A phenylalanine sits on a loop of peptidyl-prolyl cis-trans isomerase C, right next to a lysine, offering an aromatic ring and a positive charge side by side. Nearby lie histidines on strands and a loop carrying glutamine, methionine and valine. This site is the target for a 114-residue nanobody.

The target sequence is: MANKVKASHILVDKHSQAEKIHDQVTKHNFSNLAKNFSTCPSRKKGGNLGEFGRGQMVKEFDKVVFAMEVGEISKPVKTKFGYHIIMRTK

The starting nanobody is: QVQLVESGGGLVQVGGSLRLSCVVSGSPFKKNYIGWYRQAPGKRREMVADIAYDGSTTYAGSVKGRFTISRDNAKKTSYLQMNNVKPEDTGVYYCRLEALRIYWGQGTQVTVSS

Predicted starting complex, target first:
């Protein structure tokens, strides 16, 4: 099925840092945490990645985000880019 | 927006050489991987070579020792040097950028003739 989602993320290098962020993150502070801590250029937009379909992100990210409910914030997700905290927004 | 444009494909004789280029436009995440993939008619698209932002490379066994992948981060370009080409190297060659989001080019045809 050609489903699309919209999501934001915070990307950090270390698992322990991702866990600390996950412990304090809410949908209300997500953008600010991304701007302050994320290593991804999307930090400039509060972590916003926009809309994407299946197969448009790396496998581990794709698997998690398409299983999330709207409004959900993930536990740390490891990819070859580091550790992600993901918020699905649509 | 990020776009990939391949060039350098064409006709090459068995045992010859060809150099493919992939130019990346836009502003992708700098920690990225550029790969070259190929697809022969009736076959699955398969990885040929991959190069990380730090220069680390990986090759398919069928091309190791004959093909060399490189990248110039300042020019946002990857090169695939194809030496000692064989008939089985014929196919459409695609550039793939993995920068969290995955991008593909349109492909460039390589045809190996005797």
């Amino acid at each position: 099925m050609a489903n699309k989602v919209k999501a934001s993320h915070i990307l950090v290098d270390k698992h322990s840092q991702a866990e600390k962020i996950h412990d304090q993150v809410t949908k209300h502070n997500f953008s600010n945490l991304a701007k302050n801590f994320s290593t991804c250029p999307s930090r400039k937009k509060g972590g916003n990645l926009g809309e994407f379909g299946r197969g448009q992100m790396v496998k581990e990210f794709d698997k998690v985000v398409f299983a999330m409910e709207v409004g959900e914030i993930s536990k740390p997700v490891k990819t070859k880019f580091g550790y992600h905290i993901i918020m699905r927004t649509k | 927006q990020v776009q990939l444009v391949e060039s350098g494909g064409g006709l090459v004789q068995v045992g010859g050489s060809l150099r493919l280029s992939c130019v990346v436009s836009g502003s992708p995440f700098k920690k990225n991987y550029i790969g070259w993939y190929r697809q022969a008619p009736g076959k699955r698209r398969e990885m040929v070579a991959d190069i990380a932002y730090d220069g680390s490379t990986t090759y398919a066994g069928s091309v190791k020792g004959r093909f060399t992948i490189s990248r110039d981060n300042a020019k946002k370009t990857s090169y695939l040097q194809m030496n000692n080409v064989k008939p089985e190297d014929t196919g459409v060659y695609y550039c793939r950028l993995e920068a969290l989001r995955i991008y593909w080019g349109q492909g460039t045809q390589v045809t190996v003739s005797s």

Residues are numbered sequentially along each chain, without an antibody numbering scheme. The nanobody's CDR1 and CDR3 loops meet that phenylalanine and lysine, the target's F81 and K80. Every mutation is in the binder, and each trial is compared with the baseline, the best design so far. All structures and binding effects here are computed and would need confirming by experiment.

## Trial 1: Two charged substitutions

In CDR1, K31 forms a salt bridge with the target's D13. In CDR3, L100 rests against target L49, M57 and F61, with a backbone hydrogen bond to V58. Do K31→D and L100→R improve binding over the baseline?

No, predicted binding declines sharply, and the model cannot place the binder reliably. Aspartate would probably repel target D13, while arginine would bring a charge into greasy surroundings.

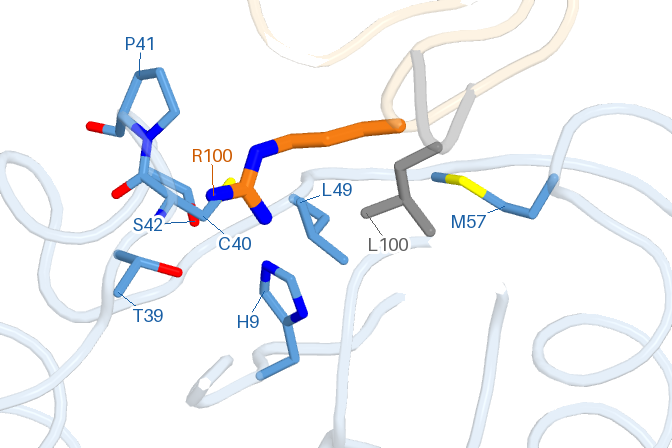
L100→R near target H9, L49 and M57, with the variant laid onto the earlier design's pose, the old side chain in gray, the new one in orange and target residues in blue. In every panel, a dashed line is a polar contact in that particular model; the text goes by what most predictions agree on, which may be fewer bonds.

## Trial 2: Three hydrophobic replacements

Consider K31→V, E98→I and R101→M. Besides K31's bridge to target D13, these affect two CDR3 residues: E98 pairs with target K80 and touches V58 and F81, while R101 hydrogen-bonds to the target's L49 backbone and lies against M57. Do they raise, lower or preserve binding?

They lower predicted binding greatly, leaving no dependable pose. None of the new side chains can form a salt bridge or an ordinary hydrogen bond, which likely outweighs any added packing.

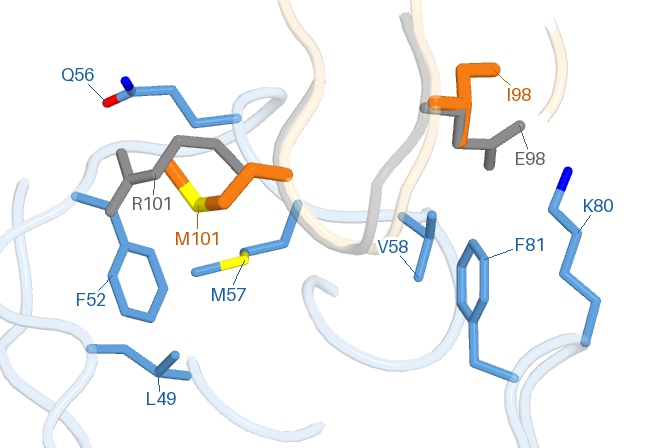
R101→M and E98→I beside target L49, M57, V58, K80 and F81.

## Trial 3: A pair of valines

The binder's F29, in CDR1, covers target L11, C40, P41 and F81, and its L100 touches L49, M57 and F61. Would F29→V with L100→V mature affinity?

Yes, predicted affinity improves, and this becomes the baseline. V29 keeps only target C40 and F81. V100 retains F61 and the backbone bond to V58, but trades L49 and M57 for H9, F81 and H84. The shorter, branched side chain may fit that pocket more snugly, though neither mutation is tested alone.

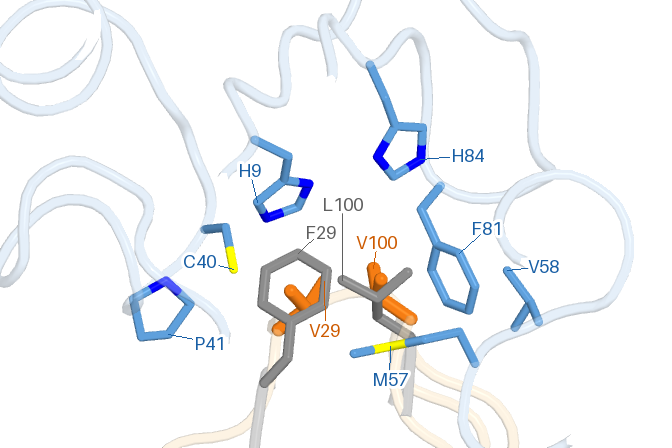
L100→V and F29→V among target H9, C40, P41, F81 and H84.

## Trial 4: Trimming two side chains

Y33 in CDR1 leans on target K80 and F81, and the binder's E98 bridges to that same lysine. With Y33→F and E98→G, does the nanobody bind more tightly or more loosely?

Far more loosely, by prediction. F33 keeps the tyrosine's packing, but G98 only grazes target F81. The missing salt bridge and packing at 98 are the likelier cause.

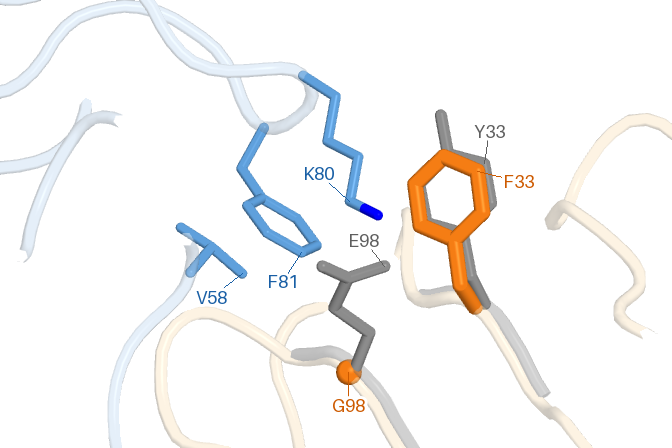
Y33→F and E98→G next to target V58, K80 and F81.

## Trial 5: Moving a negative charge

The binder's E98 pairs with target K80, while its neighbor A99 just brushes F81. If the binder carried E98→N and A99→D, would binding get stronger?

No, it is expected to weaken severely, and no trustworthy pose emerges. Shifting the acid one position along probably points it away from the lysine and toward a less polar surface.

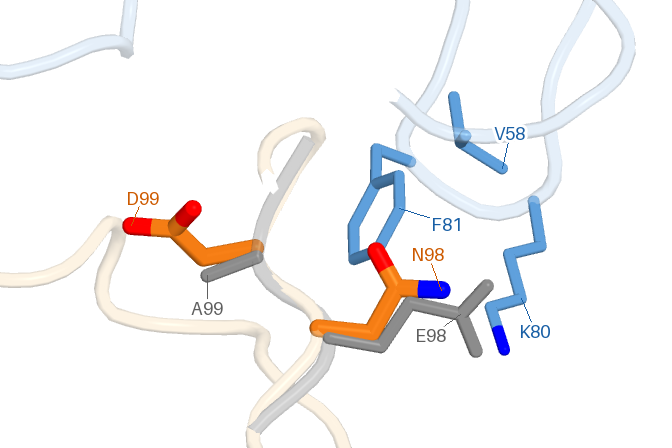
E98→N and A99→D by target V58, K80 and F81.

## Trial 6: CDR1 and a shorter acid

The binder's V29 touches target C40 and F81, K30 has no lasting contact, and E98 meets V58, K80 and F81. Do V29→F, K30→M and E98→D improve on the baseline?

Yes, predicted binding improves greatly, and all three carry forward. The restored F29 only skims target P41, while M30 settles onto P41 and F81. D98 gives up F81 but keeps V58 and the K80 salt bridge. The binder's Y33 also gains a hydrogen bond to the target's K80 backbone, and its I102 reaches V58. Methionine's flexible, nonpolar chain suits the two rings, and the shorter acid may let the loops sit closer, but their shares cannot be separated.

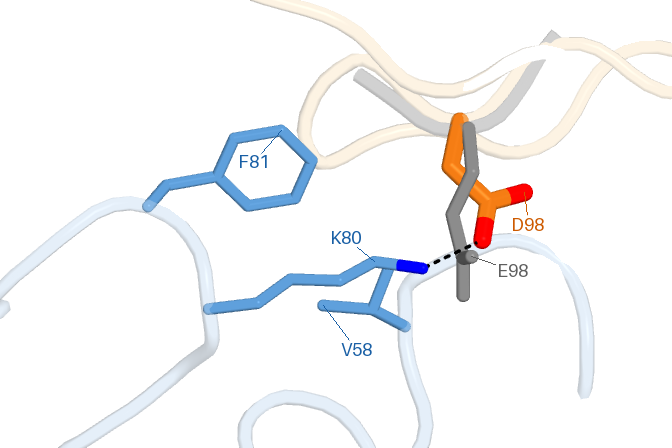
E98→D alongside target V58, K80 and F81.

## Trial 7: Alanine and leucine

Consider K31→A and V100→L. The binder's K31 now lies on target F81 and hydrogen-bonds to its backbone, while V100 sits among H9, F61, F81 and H84. Does the pair raise, lower or preserve binding?

It lowers computed binding by a wide margin. A31 hardly reaches target F81, and L100 returns to L49, M57 and F61, leaving the histidines. Both losses plausibly matter, and a new bond from the binder's R101 to the target's E51 backbone does not compensate.

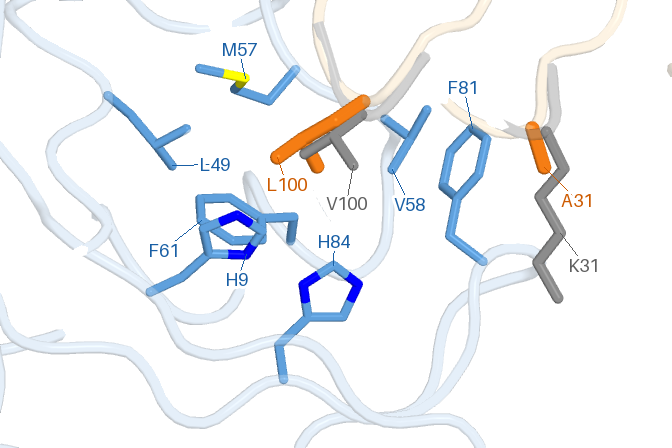
V100→L and K31→A with target H9, L49, M57, F61, F81 and H84.

## Trial 8: Two changes in CDR3

The binder's A99 lightly touches target F81. Its I102 lies along Q56, M57 and V58, with a backbone hydrogen bond to Q56. Would A99→G with I102→L count as affinity maturation?

No, predicted affinity erodes badly, and the binder's placement becomes uncertain. Glycine may loosen the loop, and leucine lacks the branch near the backbone that helps isoleucine favor an extended shape.

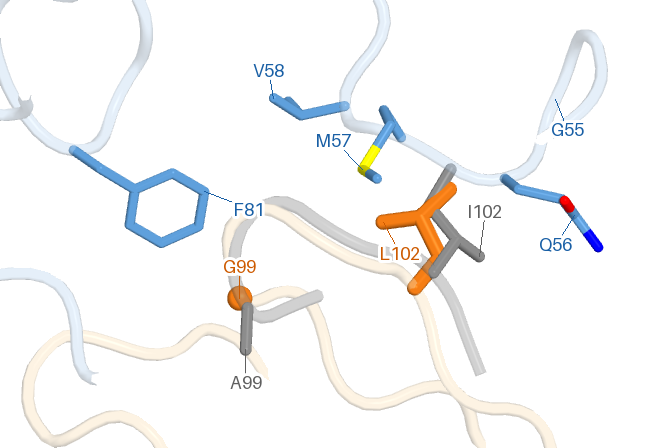
I102→L and A99→G near target Q56, M57, V58 and F81.

## Trial 9: Arginine and an amide

The binder's Y33 touches target K80 and F81 and hydrogen-bonds to the K80 backbone, while D98 pairs with that lysine's charge. Do Y33→R and D98→N make binding tighter or looser?

Much looser, according to the prediction, with no reliable pose. Removing the acid and adding a positive charge probably turns attraction to target K80 into repulsion.

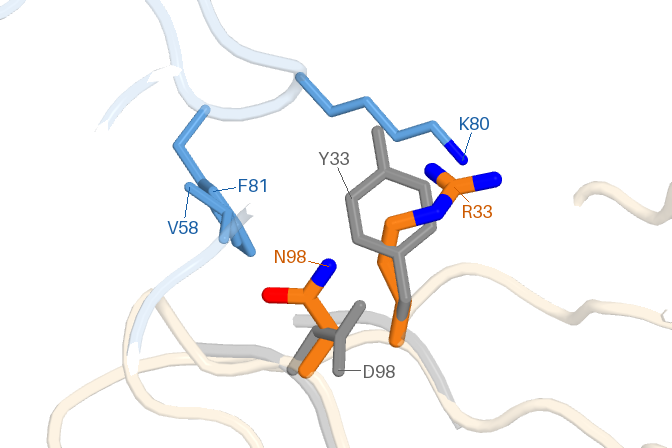
D98→N and Y33→R beside target V58, K80 and F81.

## Trial 10: Neighbors in CDR1

The binder's N32 grazes target F81, and Y33 spans K80 and F81. If it carried N32→M and Y33→Q, would binding strengthen?

No, it is predicted to weaken considerably. M32 finds no stable partner. Q33 touches and hydrogen-bonds to target K80 but loses F81, as does the binder's M30. Although its R101 gains a bond to the target's E51 backbone, the result suggests that polar contacts cannot replace a ring against F81.

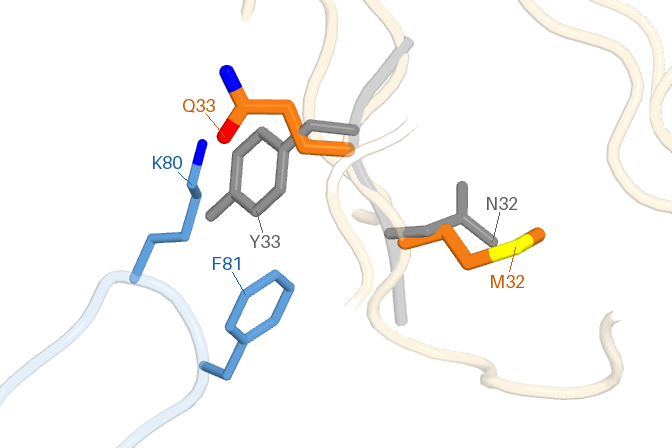
N32→M and Y33→Q at target K80 and F81.

## Trial 11: Over to CDR2

The binder's Y53 and S56, both in CDR2, make no consistent contact with the target. Do Y53→D and S56→R improve binding relative to the baseline?

Yes, predicted binding improves, and both join the baseline. Neither new residue holds a contact either, though the binder's K31 now hydrogen-bonds to the backbone of target K80. The effect may be indirect, as the contacts do not really explain it.

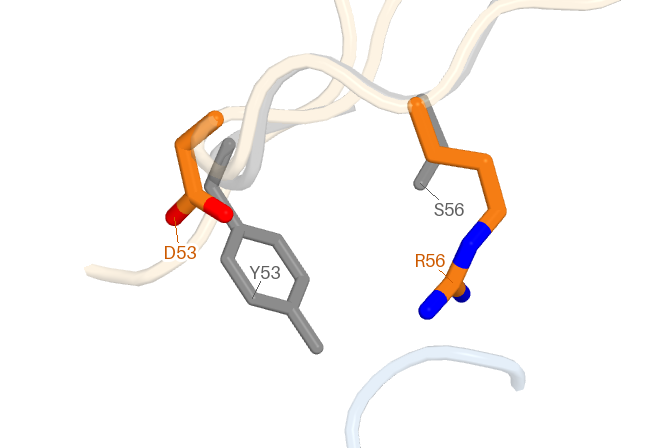
Y53→D and S56→R, with no target residue close enough to draw.

## Trial 12: Glutamine and methionine

Consider F29→Q and I102→M. The binder's F29 skims target P41, and I102 lines Q56, M57 and V58. Is binding raised, lowered or preserved?

It is lowered substantially in the model. Q29 rests on target P41, but the binder's M30 loses P41 and F81, and its Y33 loses the K80 backbone bond. M102 keeps only its packing and backbone bond with target Q56. F29 may help position CDR1, while isoleucine's branch may be what reaches target M57 and V58.

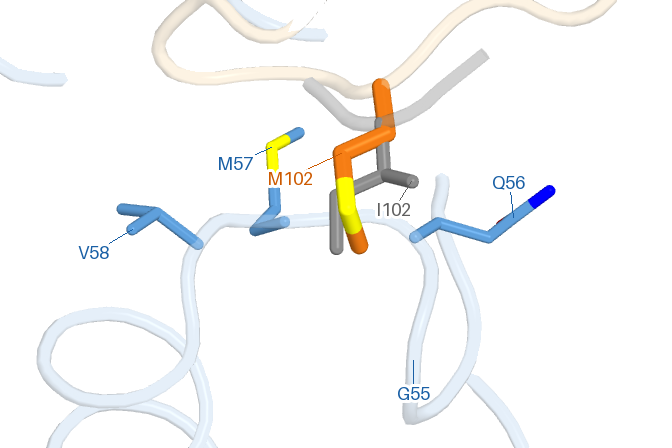
I102→M along target G55, Q56, M57 and V58.

## Trial 13: Relocating the aspartate

The binder's Y33 covers target K80 and F81, and D98 supplies the salt bridge to K80. Would Y33→D with D98→L be an affinity-maturing change?

No, computed affinity drops steeply. D33 takes over the salt bridge and L98 contacts target V58 and F81, but the tyrosine's packing and hydrogen bond vanish. The binder's K31 also loses its K80 bond, and I102 loses V58. Where the acid sits seems to matter, beyond simply pairing the charges.

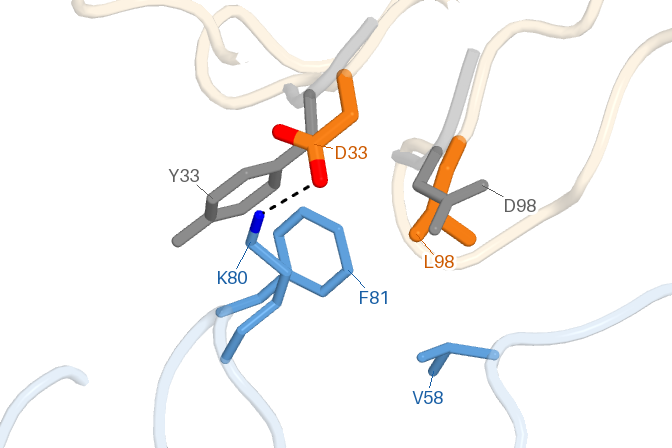
D98→L and Y33→D against target V58, K80 and F81.

## Trial 14: Two hydroxyl side chains

The binder's K31 bonds to the target's K80 backbone and lies on F81. Its R101 bonds to the L49 backbone and lies on M57. With K31→S and R101→Y, is binding tighter or looser?

Far looser, the model predicts, and it settles on no clear pose. Serine is probably too short, and tyrosine too rigid, to reproduce those contacts.

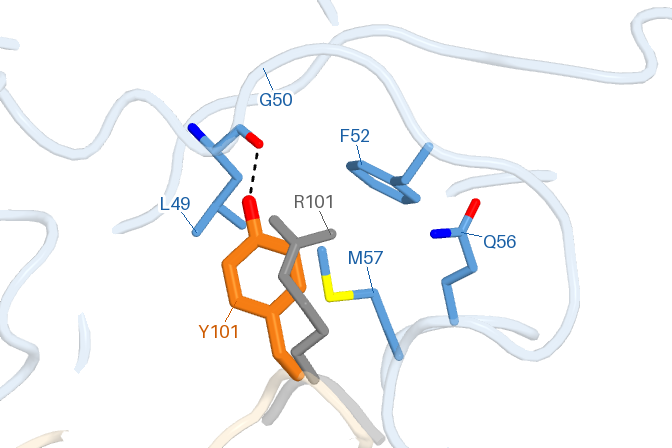
R101→Y near target L49, F52, Q56 and M57.

## Trial 15: Tryptophan and leucine

The same two binder residues reach the target backbone, K31 at K80 and R101 at L49. If the binder carried K31→W and R101→L, would binding get stronger?

No, predicted binding falls a long way, without a credible pose. Nonpolar bulk appears to be a poor substitute for long side chains that both pack and donate hydrogen bonds.

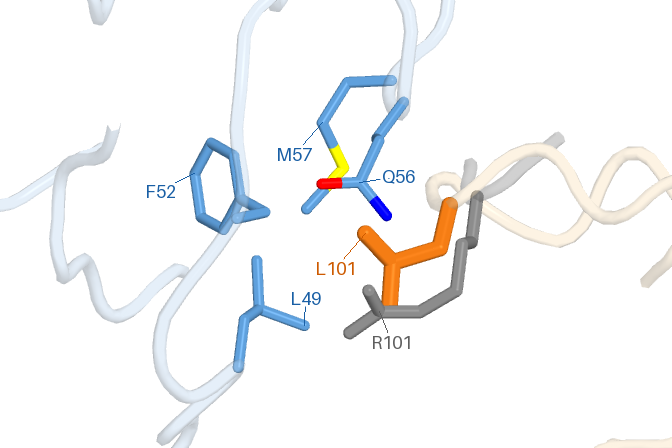
R101→L beside target L49, F52, Q56 and M57.

## Trial 16: Larger residues at 98 and 99

The binder's D98 touches target V58 and pairs with K80, while A99 brushes F81. Do D98→Q and A99→W improve on the baseline?

No, expected binding declines heavily, and the pose is left in doubt. Glutamine cannot form the salt bridge, and tryptophan may crowd the loop.

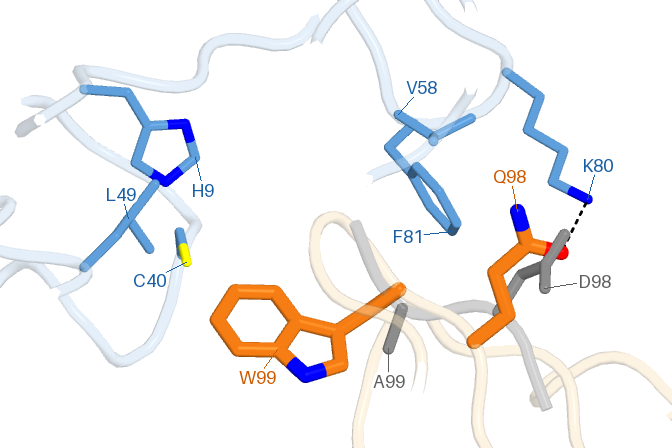
D98→Q and A99→W among target H9, C40, V58, K80 and F81.

## Trial 17: Serine and leucine

Consider N32→S and R101→L. The binder's N32 scarcely meets target F81, whereas R101 engages L49 and M57. Do they raise, lower or preserve binding?

They lower predicted binding markedly, with no convincing placement. The lost arginine is the stronger suspect, since R101→L also appears in trial 15, though N32 may help shape its own loop.

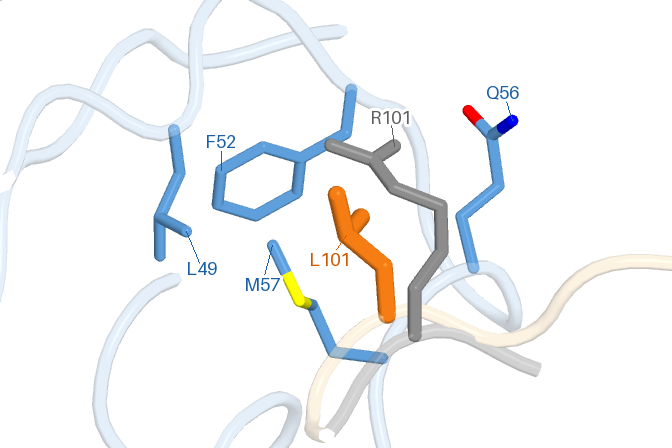
R101→L facing target L49, F52, Q56 and M57.

## Trial 18: Shifting the arginine

The binder's V100 nestles among target H9, F61, F81 and H84, and R101 bonds to the L49 backbone. Would V100→R with R101→Y mature affinity?

No, modelled affinity erodes severely, and no firm pose is found. As in trial 1, arginine at 100 seems too long and too charged for the pocket, and here the arginine at 101 is lost as well.

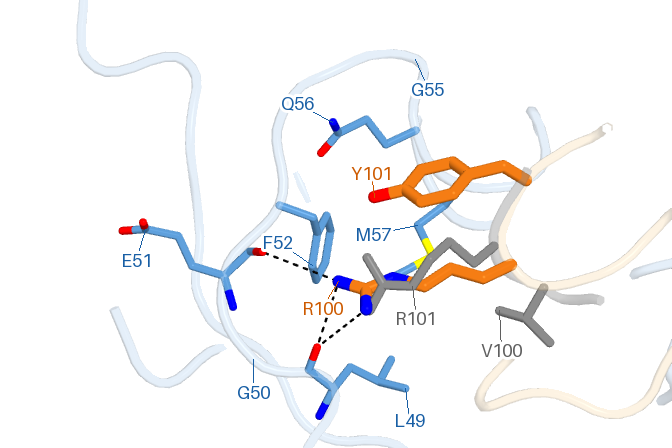
V100→R and R101→Y near target L49, E51, F52, Q56 and M57.

## Trial 19: Aspartate and isoleucine

The binder's K31 contacts target K80 and F81, and V100 occupies the pocket by H9 and H84. Do K31→D and V100→I bind the target more tightly or more loosely than the baseline?

Much more loosely, by prediction, and the model cannot position the binder with confidence. Aspartate cannot donate lysine's hydrogen bond and may be the main problem, so isoleucine's fit remains unresolved.

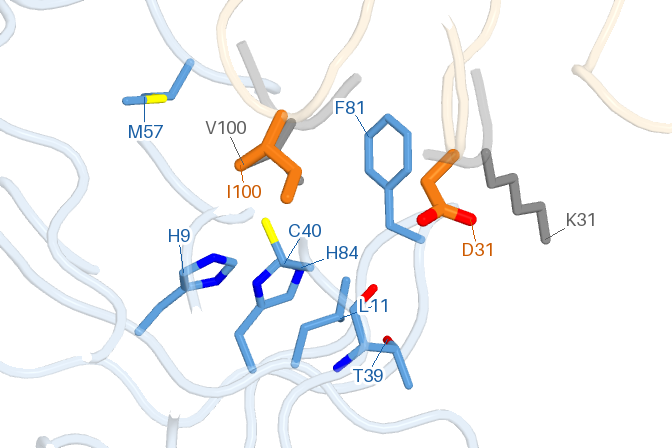
V100→I and K31→D with target H9, L11, C40, F81 and H84.

## What the target wants

The best design comes from trial 11. It differs from the start by K30→M, Y53→D, S56→R, E98→D and L100→V, has a confidently modelled interface, and is predicted to bind far better.

Its sequence is: QVQLVESGGGLVQVGGSLRLSCVVSGSPFMKNYIGWYRQAPGKRREMVADIADDGRTTYAGSVKGRFTISRDNAKKTSYLQMNNVKPEDTGVYYCRLDAVRIYWGQGTQVTVSS

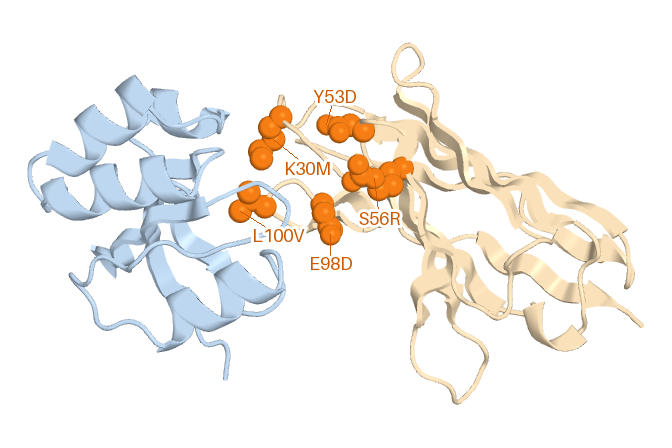
The whole final complex, with the target in pale blue, the binder in pale orange and the side chains that differ from the start as orange spheres.

In CDR3, the predictions favor an acid at binder position 98 to pair with target K80, with aspartate in the best design. They favor a compact hydrophobic residue at 100, where valine meets target H9, F61, F81 and H84. Arginine at 101 reaches the target's L49 backbone, and isoleucine at 102 lines Q56, M57 and V58. Backbone hydrogen bonds from binder positions 100 and 102 fasten the loop to target V58 and Q56.

In CDR1, they favor surrounding target F81 with a flexible nonpolar residue at 30, a lysine at 31 and a tyrosine at 33, the last two also bonding to the target's K80 backbone. The charged CDR2 pair is favored for reasons that remain unclear.

Since mutations always come in groups, these preferences are inferences. The predictions argue against removing the acid at 98, putting a charge at 100, replacing K31 or R101, giving up the ring at 33, or disturbing A99 and I102.